Interviewer: The target is a DUF4253 domain-containing protein from Actinomycetes, and the binder is a nanobody, numbered sequentially along its chain.

Target sequence: MTLRDDVVQMMRDRAAARVWLTTLASPTSDFDELAIAAGLAPLGRAWVSVDGGRAEHFLAGLLRVDLAYKSEVMPEHRAEWLASEFVRAFGRYDVRFATNSPDLPDRFPFGWTPATGLAFDAGLAVIGRHGAAIYWVGDED

Starting nanobody: EVQLVESGGGLVQAGGSLRLSCVASGIKVEDHEMAWYRQPPGNERDWVATIYDDKTYYADSVKGRFTVSRDNAKNTLYLQMNSLEPEDTATYYCWDQNSKIWGQGTLVTVSS

Folding the sequences together gives this model.
Amino acid sequence: MTLRDDVVQMMRDRAAARVWLTTLASPTSDFDELAIAAGLAPLGRAWVSVDGGRAEHFLAGLLRVDLAYKSEVMPEHRAEWLASEFVRAFGRYDVRFATNSPDLPDRFPFGWTPATGLAFDAGLAVIGRHGAAIYWVGDED
Amino acid sequence: EVQLVESGGGLVQAGGSLRLSCVASGIKVEDHEMAWYRQPPGNERDWVATIYDDKTYYADSVKGRFTVSRDNAKNTLYLQMNSLEPEDTATYYCWDQNSKIWGQGTLVTVSS
């Protein structure tokens, strides 16, 4: 896993949200174990599996806009760059992605299964060959 | 119509124990992913424990002290809380992920 420290810091500093970001040097057996390691509730059967392209679009939207009103909190090019770095850090082979929503967070409608007790939350989980990571944002609005 | 009703909250001294109950109607607890959350005074609601199928999960802050369980015959979810600390003071809520319904909560106060 080769996720850069500056990428991690910029993702942690994403404005207007509570942020969960956890990286692991070993894969977990499933997304629920990964969520628990980050202090998030397990989603069970509500995880939505997505491919890397969808994962990247989802994460870019999540970084760019707040969940409640879709107001921009980060420039689009920065959000896209961070999302690409995060998703690519886990390689191209034997990597799985999942979100808590079948929708994109930068558009309406946006339905989700919560992993927090906050009014809004969304995130992306990644399990790769040699590591795992999860990025989640939450907001009370 | 789904309803979740919590009970068993109260005042307890640090080191003590309580068992919370969540009686469900309109669902079968054995078929759903059920959870406990808690909201400390003036703070956000936080995840505590989850049970679905034969699996249980716990937040790090309660692991080893709290146990979530079901009684399917009584359609009831439980939270056994042992070795209680003042930091456990909160309103405790039952959550059904499948129906997205919260209970109304039961207050637990842990005195030092």

Designer: All structures and binding effects here are computed rather than measured, so they may be mistaken.

Interviewer: The first candidate carries Y52E and Y57L in the binder's CDR2. How does it fare?

Designer: Predicted binding is greatly reduced. In the starting design, Y52 hydrogen-bonds to target D32 and rests on target G44, while Y57 lies against target D32, I36 and P42. The candidate cannot be placed reliably, but a glutamate near that aspartate may be repelled, and both aromatic rings are gone. The starting design remains the parent, the best design so far.

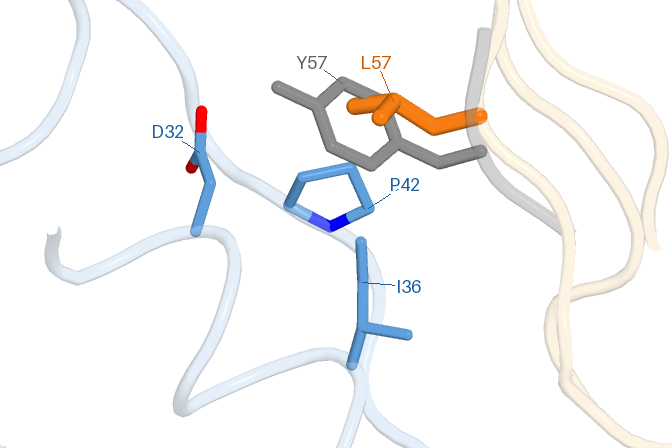
Y57L is shown with the old side chain in gray, the new one in orange and target D32, I36 and P42 in blue. Here and below, any dashes link polar atoms that lie close in one sampled model; some don't hold up in repeat predictions, and the text doesn't count them.

Interviewer: What about Y52F, with N98S in CDR3?

Designer: That sharply reduces predicted binding, leaving no dependable model of the complex. Phenylalanine keeps the ring but lacks the hydroxyl for bonding to target D32. Since N98 has no consistent contact, I suspect the missing hydroxyl, though the mutations are not tested separately.

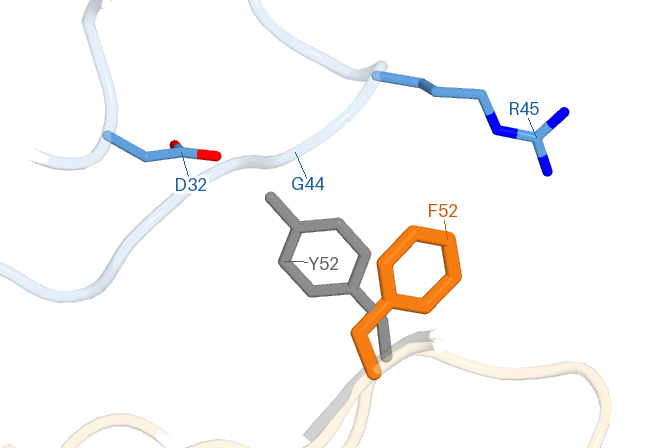
Y52F appears beside target D32, G44 and R45.

Interviewer: And the neighboring CDR2 mutations Y57D and Y58H?

Designer: Predicted binding is much reduced, and the binder's placement becomes uncertain. Y58 only grazes target I36, whereas Y57 covers it along with target D32 and P42. Aspartate would offer less surface there and bring like charges together.

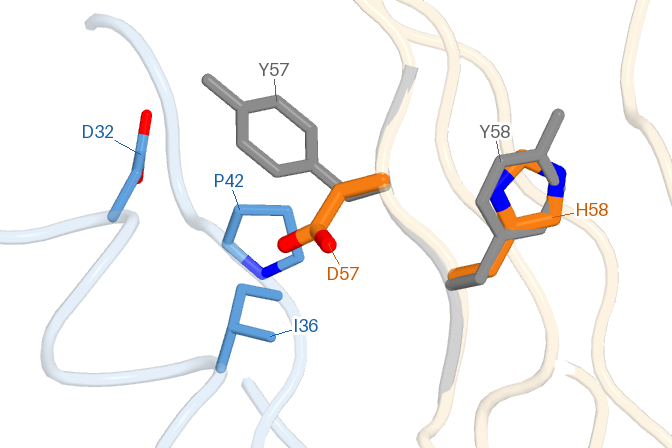
Y57D and Y58H are overlaid on the parent's pose, with target D32, I36 and P42.

Interviewer: What happens with T50V in CDR2 and Q97S in CDR3?

Designer: There is a large reduction in predicted binding. T50 sits against target P42, and Q97 touches target T113 while hydrogen-bonding to the backbone of target L43. No trustworthy new contacts emerge. Serine may be too short to reach that backbone, and valine preserves threonine's shape but removes its hydroxyl.

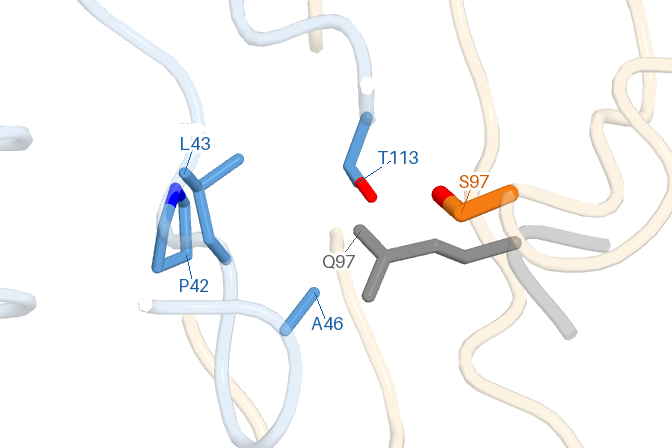
Q97S is drawn with target P42, L43, A46 and T113.

Interviewer: Suppose the binder takes Y52S and Y57W.

Designer: Predicted binding is strongly reduced, with no clear docking arrangement. Serine probably cannot span the distance to target D32 as Y52 does. Tryptophan stays aromatic, but may be too bulky for the place Y57 occupies on target I36 and P42.

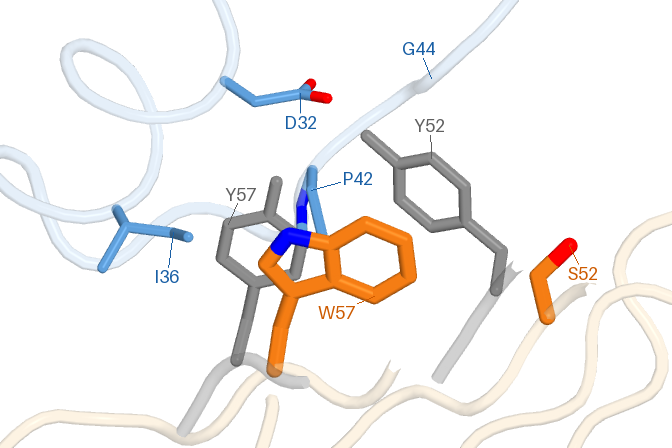
Y57W and Y52S are shown near target D32, I36, P42 and G44.

Interviewer: How do T50I and Y58L compare with the parent?

Designer: They leave predicted binding far reduced. Isoleucine could crowd the spot where T50 meets target P42, while leucine replaces a ring that only brushes target I36. The modelled complex is too uncertain to confirm any crowding.

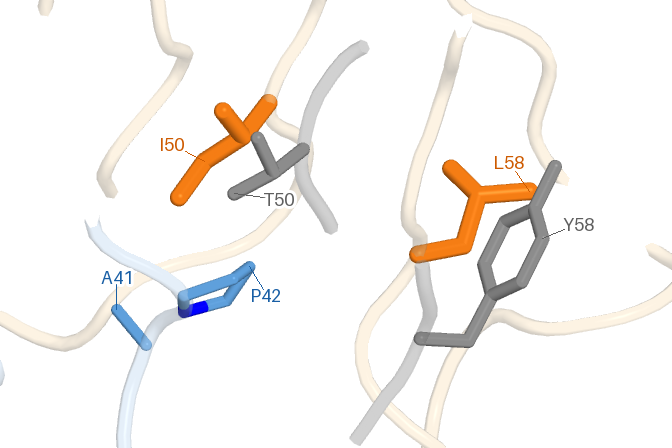
T50I and Y58L appear with target A41 and P42.

Interviewer: What do Q97K and N98D do in CDR3?

Designer: Together they reduce predicted binding severely, and no convincing pose remains. Both turn neutral amides into charged groups. N98 has no regular partner to lose, but Q97 bonds to the backbone of target L43, where partly burying a lysine could be costly.

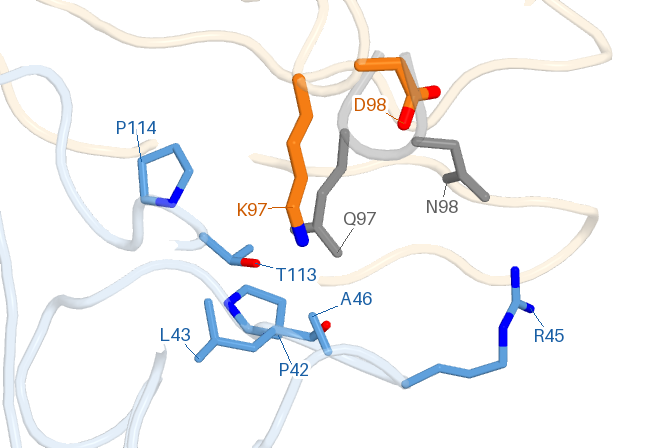
Q97K and N98D are drawn among target P42, L43, R45, A46, T113 and P114.

Interviewer: And T50I paired with Q97R?

Designer: Again, predicted binding is greatly reduced. Larger side chains replace T50 on target P42 and Q97 beside target L43 and T113. Arginine can donate hydrogen bonds, but its length and charge may not suit this spot. Without a reliable structure, that remains an inference.

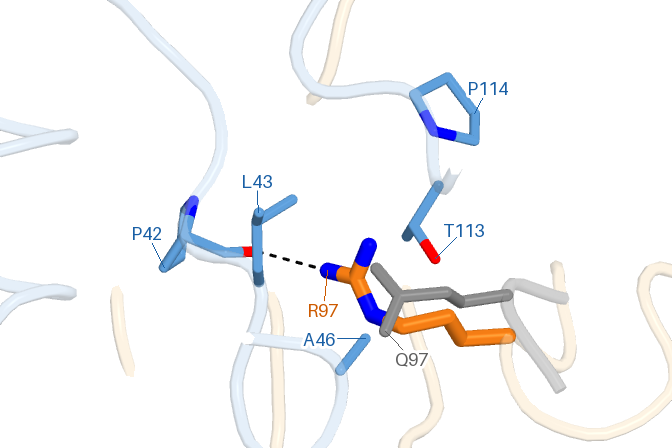
Q97R is shown beside target P42, L43, A46, T113 and P114.

Interviewer: What comes of the hydrophobic pair Q97F and N98L?

Designer: Predicted binding is steeply reduced, and the docking is unresolved. Phenylalanine cannot reproduce glutamine's bond to the target L43 backbone, and leucine adds nonpolar surface where N98 makes no lasting contact. The parent is still the starting design.

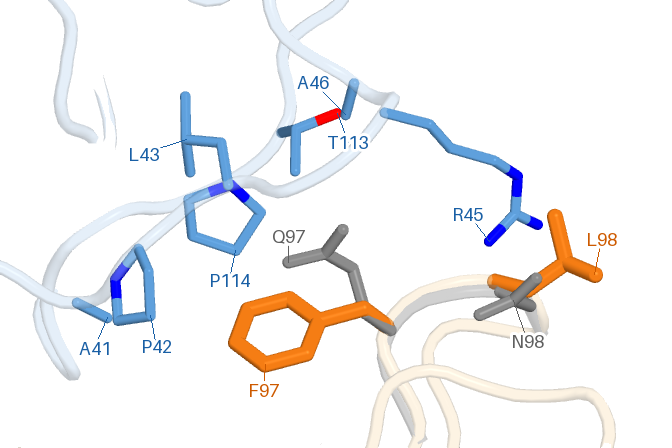
Q97F and N98L are overlaid on the parent's pose, with target A41, P42, L43, R45, A46, T113 and P114.

Interviewer: How about E33Q in the binder's CDR1, with Y57A?

Designer: Predicted binding is improved. Binder E33 only skims the target loop from P42 to R45, whereas Q33 hydrogen-bonds to the backbone of target P42. Its amide supplies a donor that a charged glutamate lacks. A57 keeps only the contact with target I36, but Y52 now settles on target P42. These gains may outweigh the lost ring, and both mutations carry forward in the new parent.

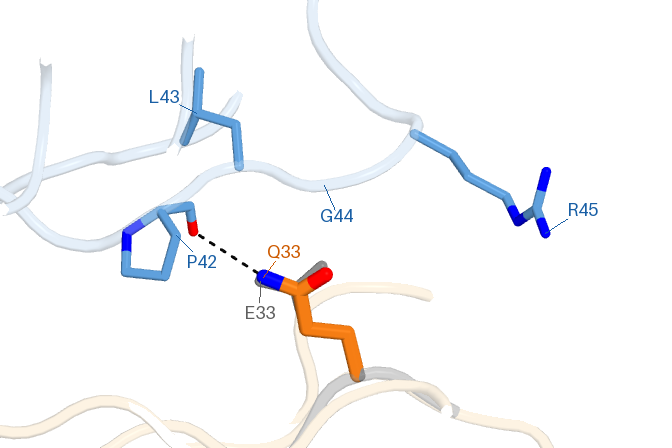
E33Q appears with target P42, L43, G44 and R45.

Interviewer: On that parent, what is the effect of Y52H and K55F in CDR2?

Designer: Predicted binding is heavily reduced, with no well-defined complex. Histidine is smaller and more polar than Y52, so it may cover target P42 less well. K55 has no stable contact, leaving its part unexplained.

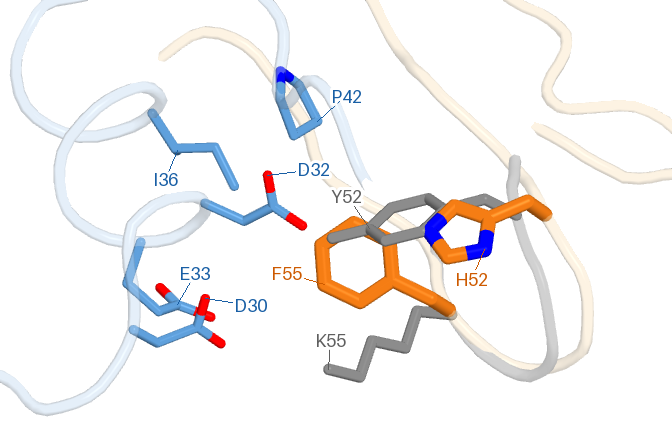
Y52H and K55F are drawn with target D30, D32, E33, I36 and P42.

Interviewer: Where do T50R and A57F lead?

Designer: To a major reduction in predicted binding. In the parent, T50 touches target P42 and A57 touches target I36. A long, charged arginine may not fit against the proline, though the candidate's pose is uncertain and I cannot separate that from the added ring.

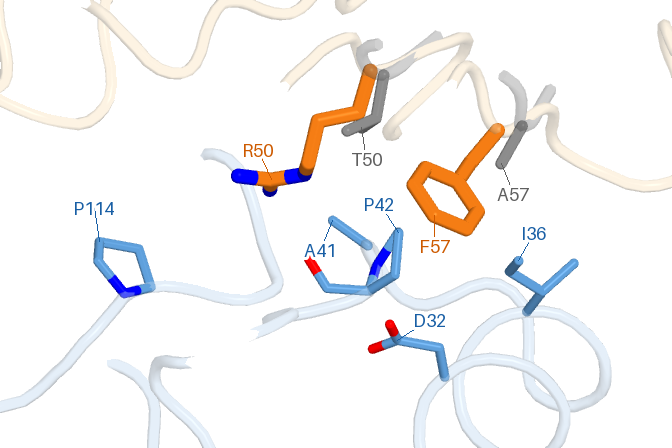
T50R and A57F are shown with target D32, I36, A41, P42 and P114.

Interviewer: And Y52T together with K100V in CDR3?

Designer: This candidate's predicted binding is greatly reduced, and it has no reliable placement. Threonine removes the ring lying on target P42. The parent's K100 also hydrogen-bonds to the backbone of target W112, which a valine side chain cannot do. Either loss could matter.

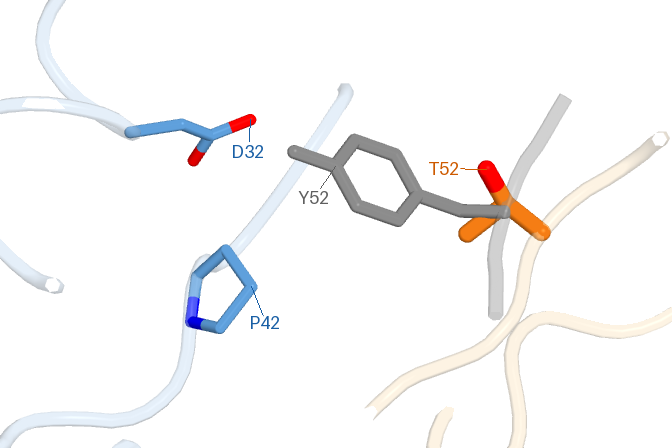
Y52T appears beside target D32 and P42.

Interviewer: What happens with Q33L and A57Y?

Designer: Predicted binding is greatly improved, making this the new parent. Binder position 33 trades its bond to the target P42 backbone for packing against target L43. The restored Y57 reaches beyond target I36 to D32 and P42, while Y52 leaves that proline and bonds to target D32, as it does at the start.

With the tyrosine back, E33L is the only difference from the starting design. A leucine-to-leucine contact plausibly suits this loop better than a loosely placed charge.

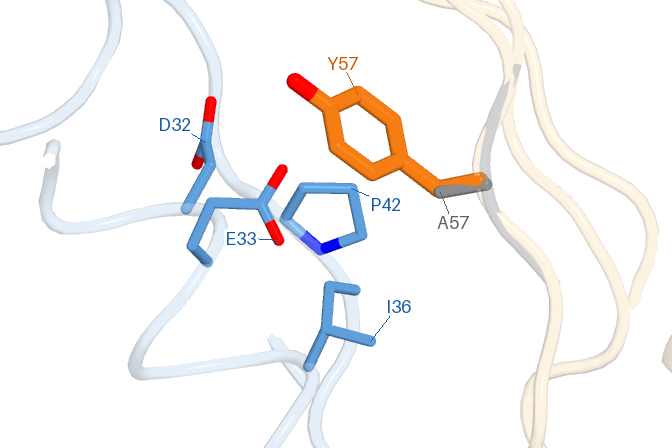
A57Y is drawn with target D32, E33, I36 and P42.

Interviewer: How does that parent respond to L33F and Y52F?

Designer: Its predicted binding is sharply reduced. F33 spreads beyond target L43 onto P42 and G44, but F52 loses both the bond to target D32 and the contact with G44. Y57 also comes away from target D32. Both candidates containing Y52F fare poorly, which suggests the hydroxyl matters, although neither isolates it.

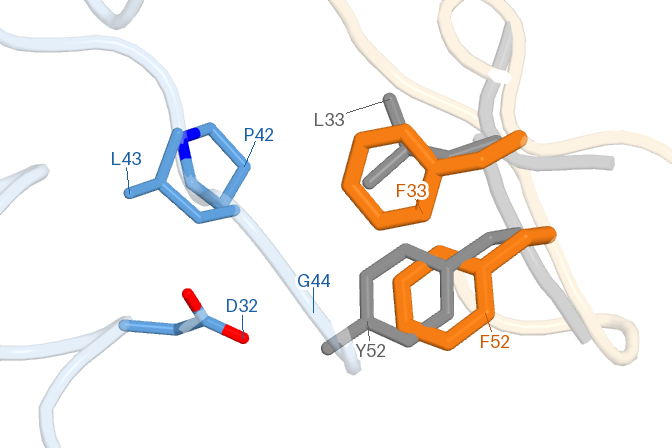
L33F and Y52F are shown near target D32, P42, L43 and G44.

Interviewer: What about Y57E with Q97L?

Designer: Predicted binding is much reduced, and the binder is modelled in a different pose. Position 57 moves from target D32, I36 and P42 to target D6 and Q9. Position 97 leaves target L43 and T113 for target H77 and W81. Charge repulsion near target D32 and the missing backbone bond may both disfavor the original site.

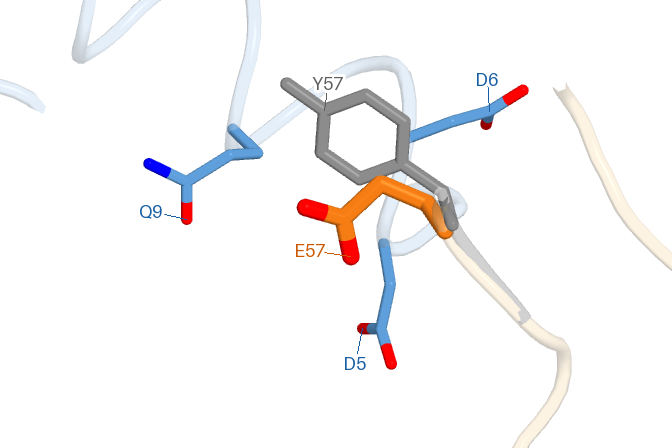
Y57E is shown with the parent laid onto the new pose, beside target D5, D6 and Q9.

Interviewer: And Y57F with Q97E?

Designer: They strongly reduce predicted binding. F57 stays on target I36 and P42 but loses D32. E97 still touches target L43 and T113, yet the backbone bond disappears, as expected if it needs glutamine's donor. K100 also loses its bond to target W112, so the damage may be shared among several small changes.

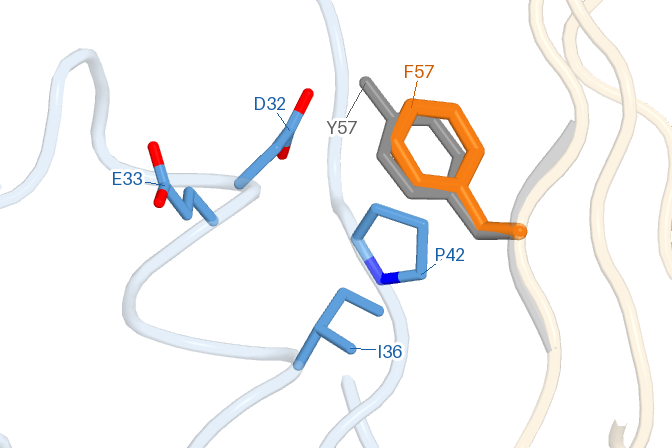
Y57F appears with target D32, E33, I36 and P42.

Interviewer: Which design is best overall?

Designer: The parent produced by Q33L and A57Y. Its predicted binding is greatly improved over the start through one net mutation, E33L, and its interface is modelled with confidence.

Final sequence: EVQLVESGGGLVQAGGSLRLSCVASGIKVEDHLMAWYRQPPGNERDWVATIYDDKTYYADSVKGRFTVSRDNAKNTLYLQMNSLEPEDTATYYCWDQNSKIWGQGTLVTVSS

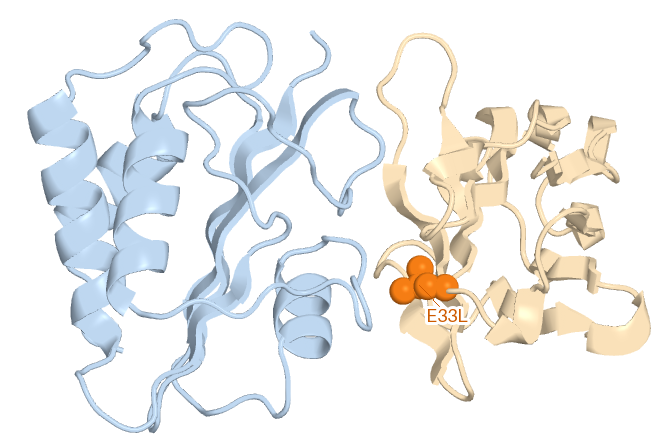
The whole final complex has the target in pale blue and the binder in pale orange, with the E33L side chain as orange spheres.

Interviewer: So what does this target want from a binder?

Designer: The predictions favor leucine at binder position 33 against target L43, the only change whose benefit is isolated. They also favor tyrosines at 52 and 57, the first bonding to target D32 and the second covering target D32, I36 and P42. Compact T50 suits that proline, while Q97 and K100 offer hydrogen bonds to the target backbone at L43 and W112.

Other contacts are never varied, so their importance is untested. Binder W47 lies on target I36 and L40 through P42, binder W95 on target P114, and binder Y37 and R45 around target G117. Salt bridges join binder E44 and D46 to target R18, and binder D53 to target R45.

The predictions disfavor candidates that put acids near target D32, replace Y52 or Q97, or put a bulkier or less polar residue at 50. Those cautions come from paired mutations, but they suggest adding hydrophobic contact at the target loop while keeping the surrounding hydrogen bonds.